Student: The target is an Lrp/AsnC family transcriptional regulator from Desulfovibrionaceae: MAIIGIILHTLKDKTDEVRAKVEATDDMQVYGLHEEKYLVVVGEMPSETLEKRLEKWEKTDGVLAVYTTYVNVEDEQD

The starting antibody Fv, numbered sequentially along each chain, is: VH: EVKLEESGGGLVQPGGSMKLSCVASGFTDEPPLSNWVRQSPEKGLEWVAEILSVKGLRVTYYAESVKGRFTISSDKSKRSVYLQMNNLRAEDTGIYFCSLEKDDDDYWGQGTLVTVSS VL: QAVVTQESALTTSPGETVTLTCRSSTGAVTEKHNPNWVQEKPDHLFTGLIGGTSHRNPGVPARFSGSLIGDKAALTITGAQTDDEAIYFCALRYGQIIVFGGGTKLTVL

Structure prediction before any mutation:
Amino acid sequence: MAIIGIILHTLKDKTDEVRAKVEATDDMQVYGLHEEKYLVVVGEMPSETLEKRLEKWEKTDGVLAVYTTYVNVEDEQD
Amino acid sequence: EVKLEESGGGLVQPGGSMKLSCVASGFTDEPPLSNWVRQSPEKGLEWVAEILSVKGLRVTYYAESVKGRFTISSDKSKRSVYLQMNNLRAEDTGIYFCSLEKDDDDYWGQGTLVTVSS
Amino acid sequence: QAVVTQESALTTSPGETVTLTCRSSTGAVTEKHNPNWVQEKPDHLFTGLIGGTSHRNPGVPARFSGSLIGDKAALTITGAQTDDEAIYFCALRYGQIIVFGGGTKLTVL
Repeated sequence: MAIIGIILHTLKDKTDEVRAKVEATDDMQVYGLHEEKYLVVVGEMPSETLEKRLEKWEKTDGVLAVYTTYVNVEDEQD
Repeated sequence: EVKLEESGGGLVQPGGSMKLSCVASGFTDEPPLSNWVRQSPEKGLEWVAEILSVKGLRVTYYAESVKGRFTISSDKSKRSVYLQMNNLRAEDTGIYFCSLEKDDDDYWGQGTLVTVSS
Repeated sequence: QAVVTQESALTTSPGETVTLTCRSSTGAVTEKHNPNWVQEKPDHLFTGLIGGTSHRNPGVPARFSGSLIGDKAALTITGAQTDDEAIYFCALRYGQIIVFGGGTKLTVL
């Protein structure tokens, strides 16, 4: 399992909806909100799924951009 | 009142290096989104680089034309955003502006001229 | 790479309503492109006008409005004034990258 940090840059009027979608996702957690539109999120997922997961968030209604801030794969088993 | 001042431009030969600075005043908190944009007579406005600064995290993105040659950075304590430009080319000539977003508001500096010529 | 297209020049008269458009080569412009409008006056004086499609920056007169019209982003000046003569750029975001249009030279006669 990789540990990832991301920032979701949201439309301001959609931030609550996007936050709810993140919180409904078992392997992701909201750690902060900045200027009502930058959600700081941490997730834990298999590293081979990361690209697909990021693309899904980029296509999510209310998400302008997805910024990857941190990826740690040291705990991942072969 | 918010004020942005760019500096560091000038004349440089192709292959040379130059560092631009943008000093921001009038903000209570660090702006989360900062950009360098350049203007030339032939190309108009062209986005160059972005730095996102949120909760101490920093993420950078670059236009393809400058990737690998330019580095955007920031220093919160100096209220400054920088653009390190290496391996400069004639097509990098232009007026370079910093642009900052804070609380959905967009702020621009007055620009600094970079001329890359032999 | 995406190309952002604007009218190269438009002419209007004081008191008239004029609309500038911003088109994306990739398809319809939506809120996800985060359309921004910037005004340039001499000597390279840039003022952010509109962000996030329709958010008017502080101090920008109410005659400026941003919207989506059909497949394009639009900047509308309702009751143009002579000091609105300027170059207007739109910028569209494609994820982490930003692309500017070529700018529209607005003449007010």

Tutor: Every structure and effect here comes from a model's prediction of the interface, not from measurement.

Student: Is the binder weaker or stronger with heavy L57→V and light Q96→E?

Tutor: Much weaker, by prediction. In the parent sequence, heavy L57 in CDR-H2 rests against target I7 and T69, and light Q96 in CDR-L3 hydrogen-bonds to the backbone of target V66. Valine has less reach and glutamate cannot donate that bond, but no reliable pose emerges to confirm either explanation.

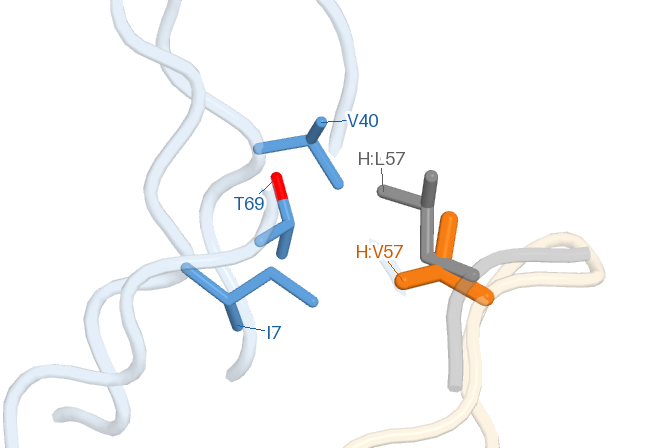
Heavy L57→V near target I7, V40 and T69, with the old side chain gray, the new one orange and target residues blue. Each close-up shows one of several predicted models, with close polar atoms joined by dashes; some don't hold up in repeat predictions, and the text doesn't count them.

Student: Is heavy D104→H with light R93→F an upgrade over the parent sequence?

Tutor: No, it's a predicted downgrade. Heavy D104 in CDR-H3 forms salt bridges with target K12 and K37, whereas histidine only leans on K12. In CDR-L3, phenylalanine gives up light R93's hydrogen bond to target Y67 and finds no lasting contact. Either loss could matter.

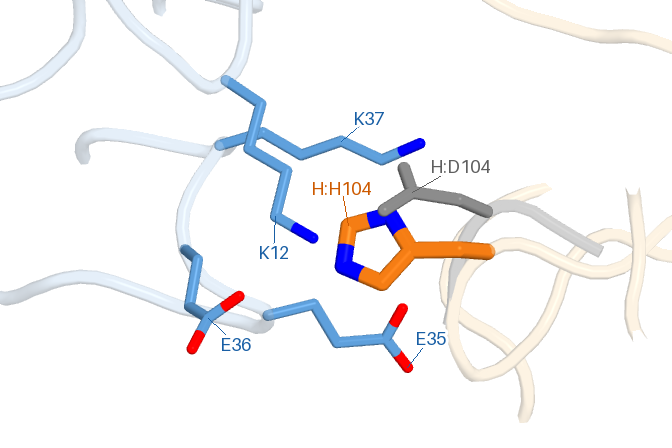
Heavy D104→H beside target K12 and K37.

Student: Suppose heavy K55→R and D104→N are present. Is this a poorer binder?

Tutor: Yes, a poorer one in the model. In CDR-H2, heavy 55 leaves target H34 to touch G32 and bond to the L33 backbone. Heavy N104 hydrogen-bonds to target K37 but loses both salt bridges, suggesting that aspartate's charge matters beyond its shape.

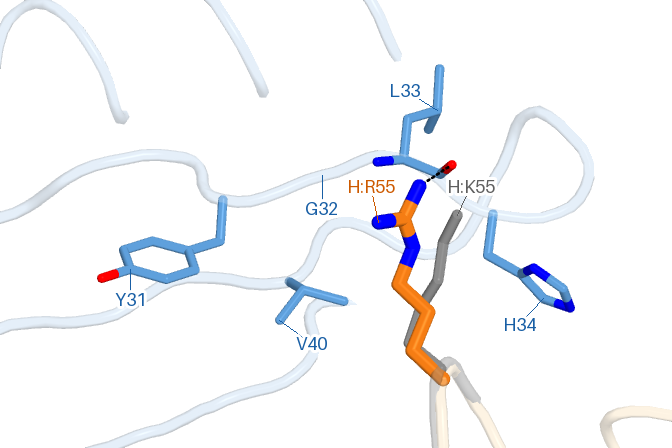
Heavy K55→R with target G32, L33 and H34.

Student: Weaker or stronger with heavy P32→R, heavy L52→Y and light G95→M?

Tutor: Far weaker, as modelled. Heavy P32 in CDR-H1 lies against target H34, E35 and Y38, and heavy L52 in CDR-H2 against target I7, Y38 and Y67. Light G95 in CDR-L3 grazes target L64 and A65. Three larger residues may crowd the interface, though this design cannot be placed with confidence.

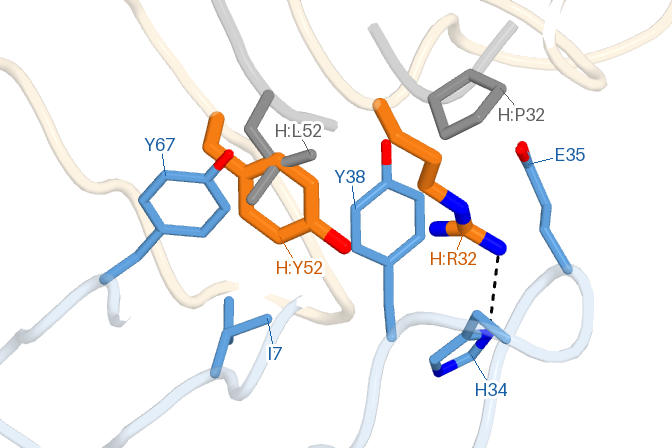
Heavy L52→Y and P32→R among target I7, H34, E35, Y38 and Y67.

Student: Are heavy L33→Y and light E31→F an upgrade?

Tutor: No, a large computed downgrade. Heavy L33 in CDR-H1 only brushes target Y38, while light E31 in CDR-L1 touches target L11 near the like-charged D13. The new rings may not fit, but without a dependable pose the cause stays open.

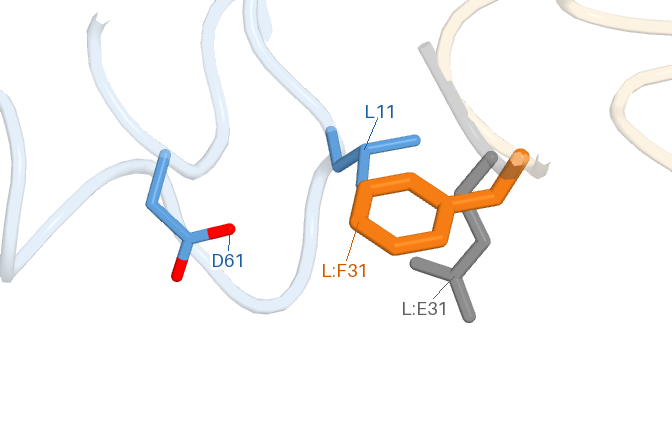
Light E31→F near target L11 and D61.

Student: Would heavy D103→R with light Q96→D make a poorer binder?

Tutor: Yes, a much poorer one is predicted. Heavy R103 in CDR-H3 keeps the backbone hydrogen bond to target E35, packs against it and removes a charge repulsion. Heavy L57 and framework Y61 also gain contacts. However, light D96 loses the bond to target V66. Both designs with an acid there fare badly, so I suspect that mutation, though it is not isolated.

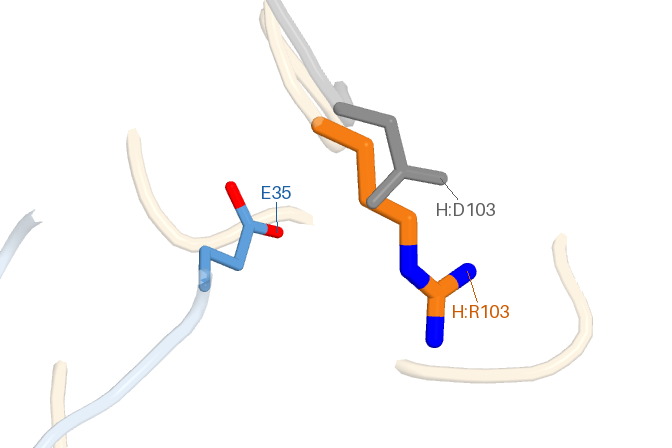
Heavy D103→R beside target E35.

Student: Weaker or stronger with heavy P32→S and light K32→R?

Tutor: Weaker, the model says. Serine replaces proline's packing on target H34 and E35 with hydrogen bonds and still touches Y38. In CDR-L1, arginine bonds to the backbone of target E58, T60 and V63, just as lysine does. These contacts don't explain the drop, though proline's rigidity may count.

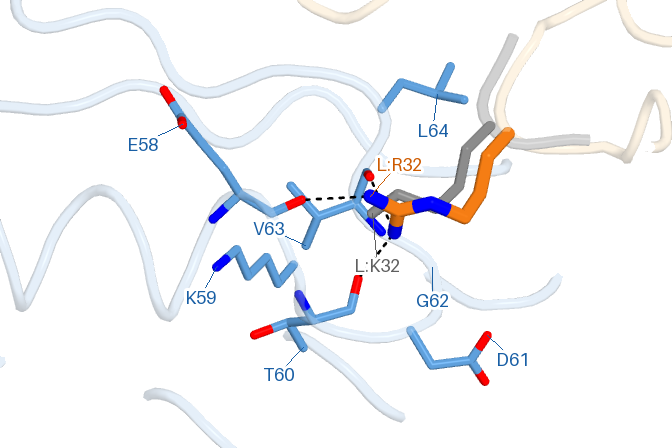
Light K32→R along target residues E58 to L64.

Student: Do heavy D104→W and light G95→Y improve on the parent sequence?

Tutor: No, predicted binding falls. Tryptophan lies against target L11, K12 and K37, and tyrosine reaches target E58, but both of heavy D104's salt bridges disappear. Added packing apparently doesn't make up for them.

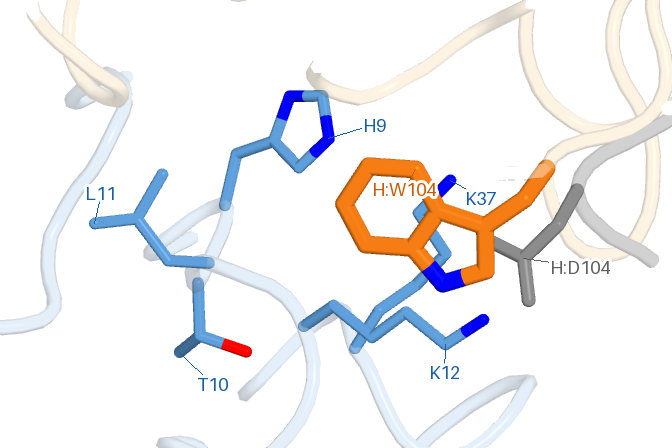
Heavy D104→W with target L11, K12 and K37.

Student: Suppose we have heavy K102→T and light R93→Y. Does binding suffer?

Tutor: Yes, it is expected to. Heavy 102 in CDR-H3 trades its salt bridge with target E35 for a backbone hydrogen bond to K37, and heavy D104 loses its own bridge to that lysine. Light Y93, like phenylalanine earlier, fails to hold target Y67, so a ring seems a poor substitute for arginine.

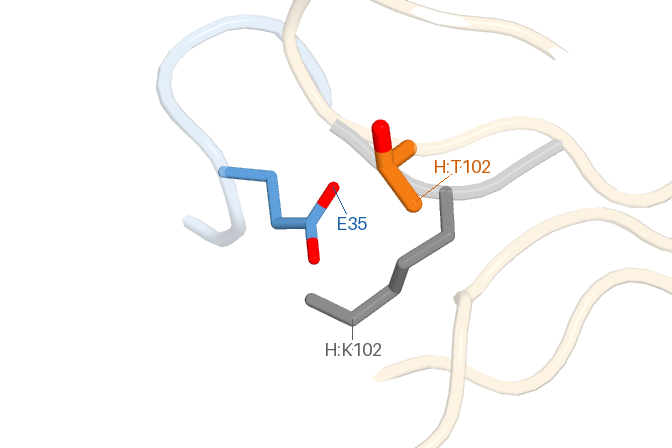
Heavy K102→T near target E35.

Student: Weaker or stronger with heavy V54→E and V59→W, both in CDR-H2?

Tutor: Weaker, by prediction. Heavy V59 touches target Y67 and T69, while tryptophan spreads over G5 to I7 and Y67 to T69, adding backbone hydrogen bonds. Yet heavy L57 loses target I7 and T69. Heavy E54 bonds to target H34 and touches V40, but gives up I7 and Y38. A charge on that hydrophobic patch, or the displaced leucine, may outweigh the gains.

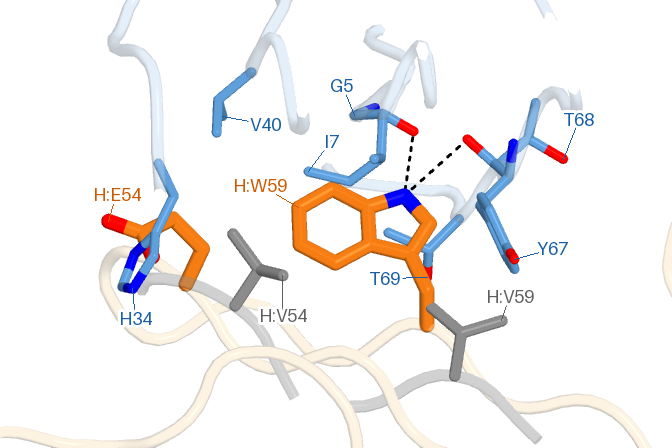
Heavy V59→W and V54→E with target G5, I7, H34, V40, Y67 and T69.

Student: Is combining heavy L33→I, heavy L52→D and light G95→E an upgrade?

Tutor: No, it's a steep predicted downgrade, with no trustworthy pose. Heavy L33 and light G95 hardly meet the target in the parent sequence, but heavy L52 sits among target I7, Y38 and Y67. Burying aspartate there is plausibly costly.

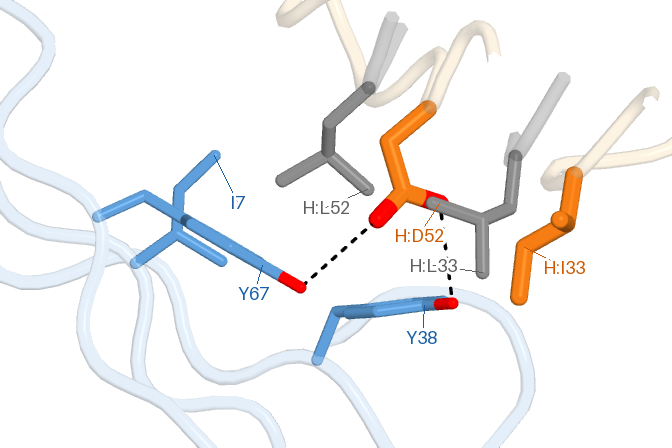
Heavy L52→D and L33→I near target I7, Y38 and Y67.

Student: With heavy L57→Y and D103→N, would the binder be poorer?

Tutor: No, a better one is predicted, and it becomes the parent sequence. Tyrosine keeps contact with target T69 but loses I7. Asparagine preserves the backbone hydrogen bond to target E35 without putting a negative charge beside it. That relief is the likelier reason, although the mutations come together.

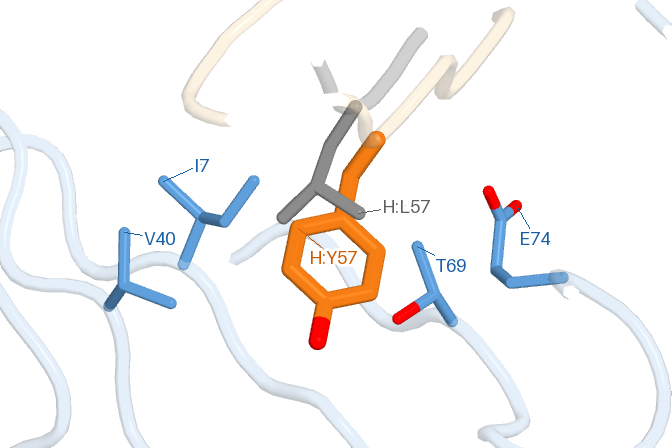
Heavy L57→Y with target I7, V40, T69 and E74.

Student: Against that new parent sequence, is it weaker or stronger with heavy N103→E, light E31→V and light K32→W?

Tutor: Much weaker in the model. Glutamate brings back the repulsion with target E35. Valine still touches target L11 and removes the like charge near D13, but tryptophan swaps lysine's backbone bonds for contact with target D61 and G62. Light Q96 also loses its bond to target V66, so several causes are possible.

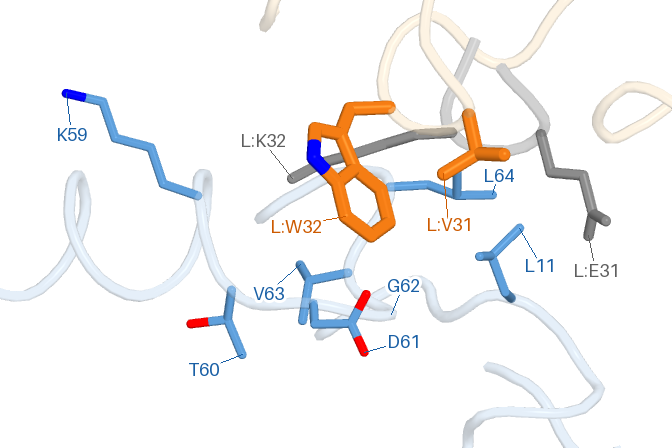
Light K32→W and E31→V near target L11, D61 and G62.

Student: Are heavy Y57→L, light K32→L and light N34→D an upgrade?

Tutor: Yes, a predicted upgrade, and all three carry forward. The restored heavy L57 meets target G5, I7 and V40 instead of T69. Light L32 gives up lysine's backbone bonds to nestle against target L11, G62 and L64. Light 34, also in CDR-L1, touches target L64 before and after. Light L32 may suit the two target leucines, which tryptophan misses, but its share of the gain is unknown.

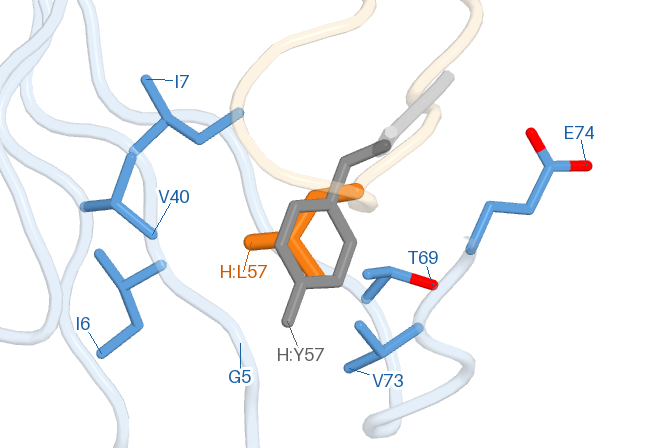
Heavy Y57→L with target G5, I7, V40 and T69.

Student: Suppose heavy L52→V and light G95→R are added. Is the binder poorer?

Tutor: No, it is computed to be better, and both are kept. Valine retains target Y67 but releases I7 and Y38. Heavy L33 now rests on target Y38, while heavy E50 loses its bond to target Y67. Where glycine scarcely made contact, arginine lies along target E58 and hydrogen-bonds to the backbone of E58, V63 and L64. Its long, positive side chain probably suits those carbonyls, though valine may contribute too.

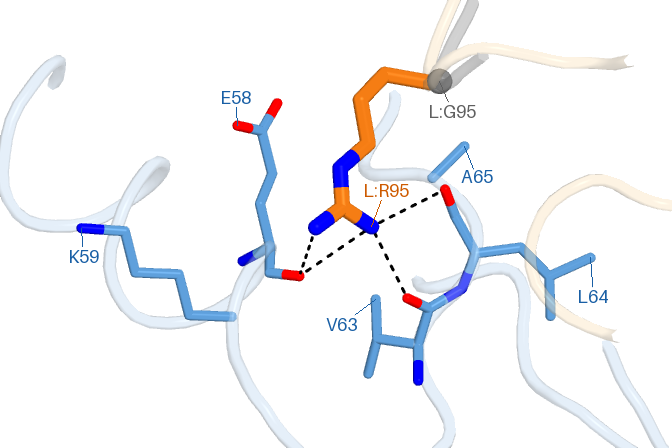
Light G95→R with target E58, V63 and L64.

Student: Which design is best overall?

Tutor: This last one, predicted to bind far better than the start. It carries heavy L52→V and D103→N with light K32→L, N34→D and G95→R: VH: EVKLEESGGGLVQPGGSMKLSCVASGFTDEPPLSNWVRQSPEKGLEWVAEIVSVKGLRVTYYAESVKGRFTISSDKSKRSVYLQMNNLRAEDTGIYFCSLEKNDDDYWGQGTLVTVSS VL: QAVVTQESALTTSPGETVTLTCRSSTGAVTELHDPNWVQEKPDHLFTGLIGGTSHRNPGVPARFSGSLIGDKAALTITGAQTDDEAIYFCALRYRQIIVFGGGTKLTVL

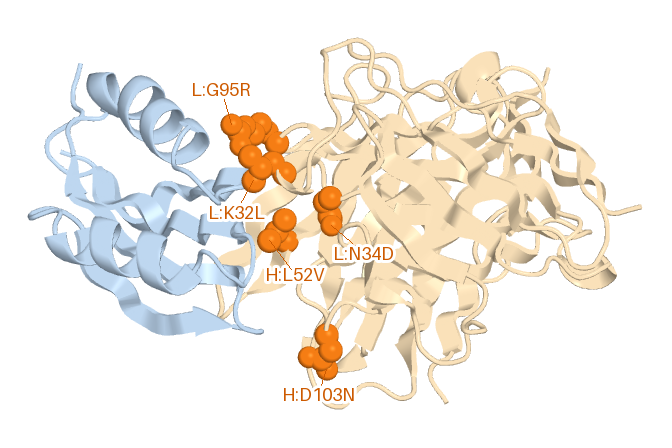
The final complex, with the target pale blue, the binder pale orange and side chains that differ from the start as orange spheres.

Student: What does this target want from a binder?

Tutor: Since no mutation appears alone, each preference is an inference. The predictions favor modest hydrophobic side chains at heavy 52, 54, 57 and 59, over the target strands bearing I7, Y38, V40, Y67 and T69. They also favor proline at heavy 32, and leucine at light 32 against target L11 and L64.

Around that packing, they favor matched charges: heavy E101 and D104 facing the target's K37 and K12, and heavy K102 with a neutral N103 at target E35. Light R93, R95 and Q96 supply hydrogen bond donors for target Y67 and the backbone of E58, V63, L64 and V66.

They disfavor replacing heavy D104, putting acids at heavy 52, 54 or 103 or light 95 or 96, and putting aromatic rings at light 31, 32 or 93. Extra contact from a bulky residue does not appear to pay when it costs existing salt bridges or packing.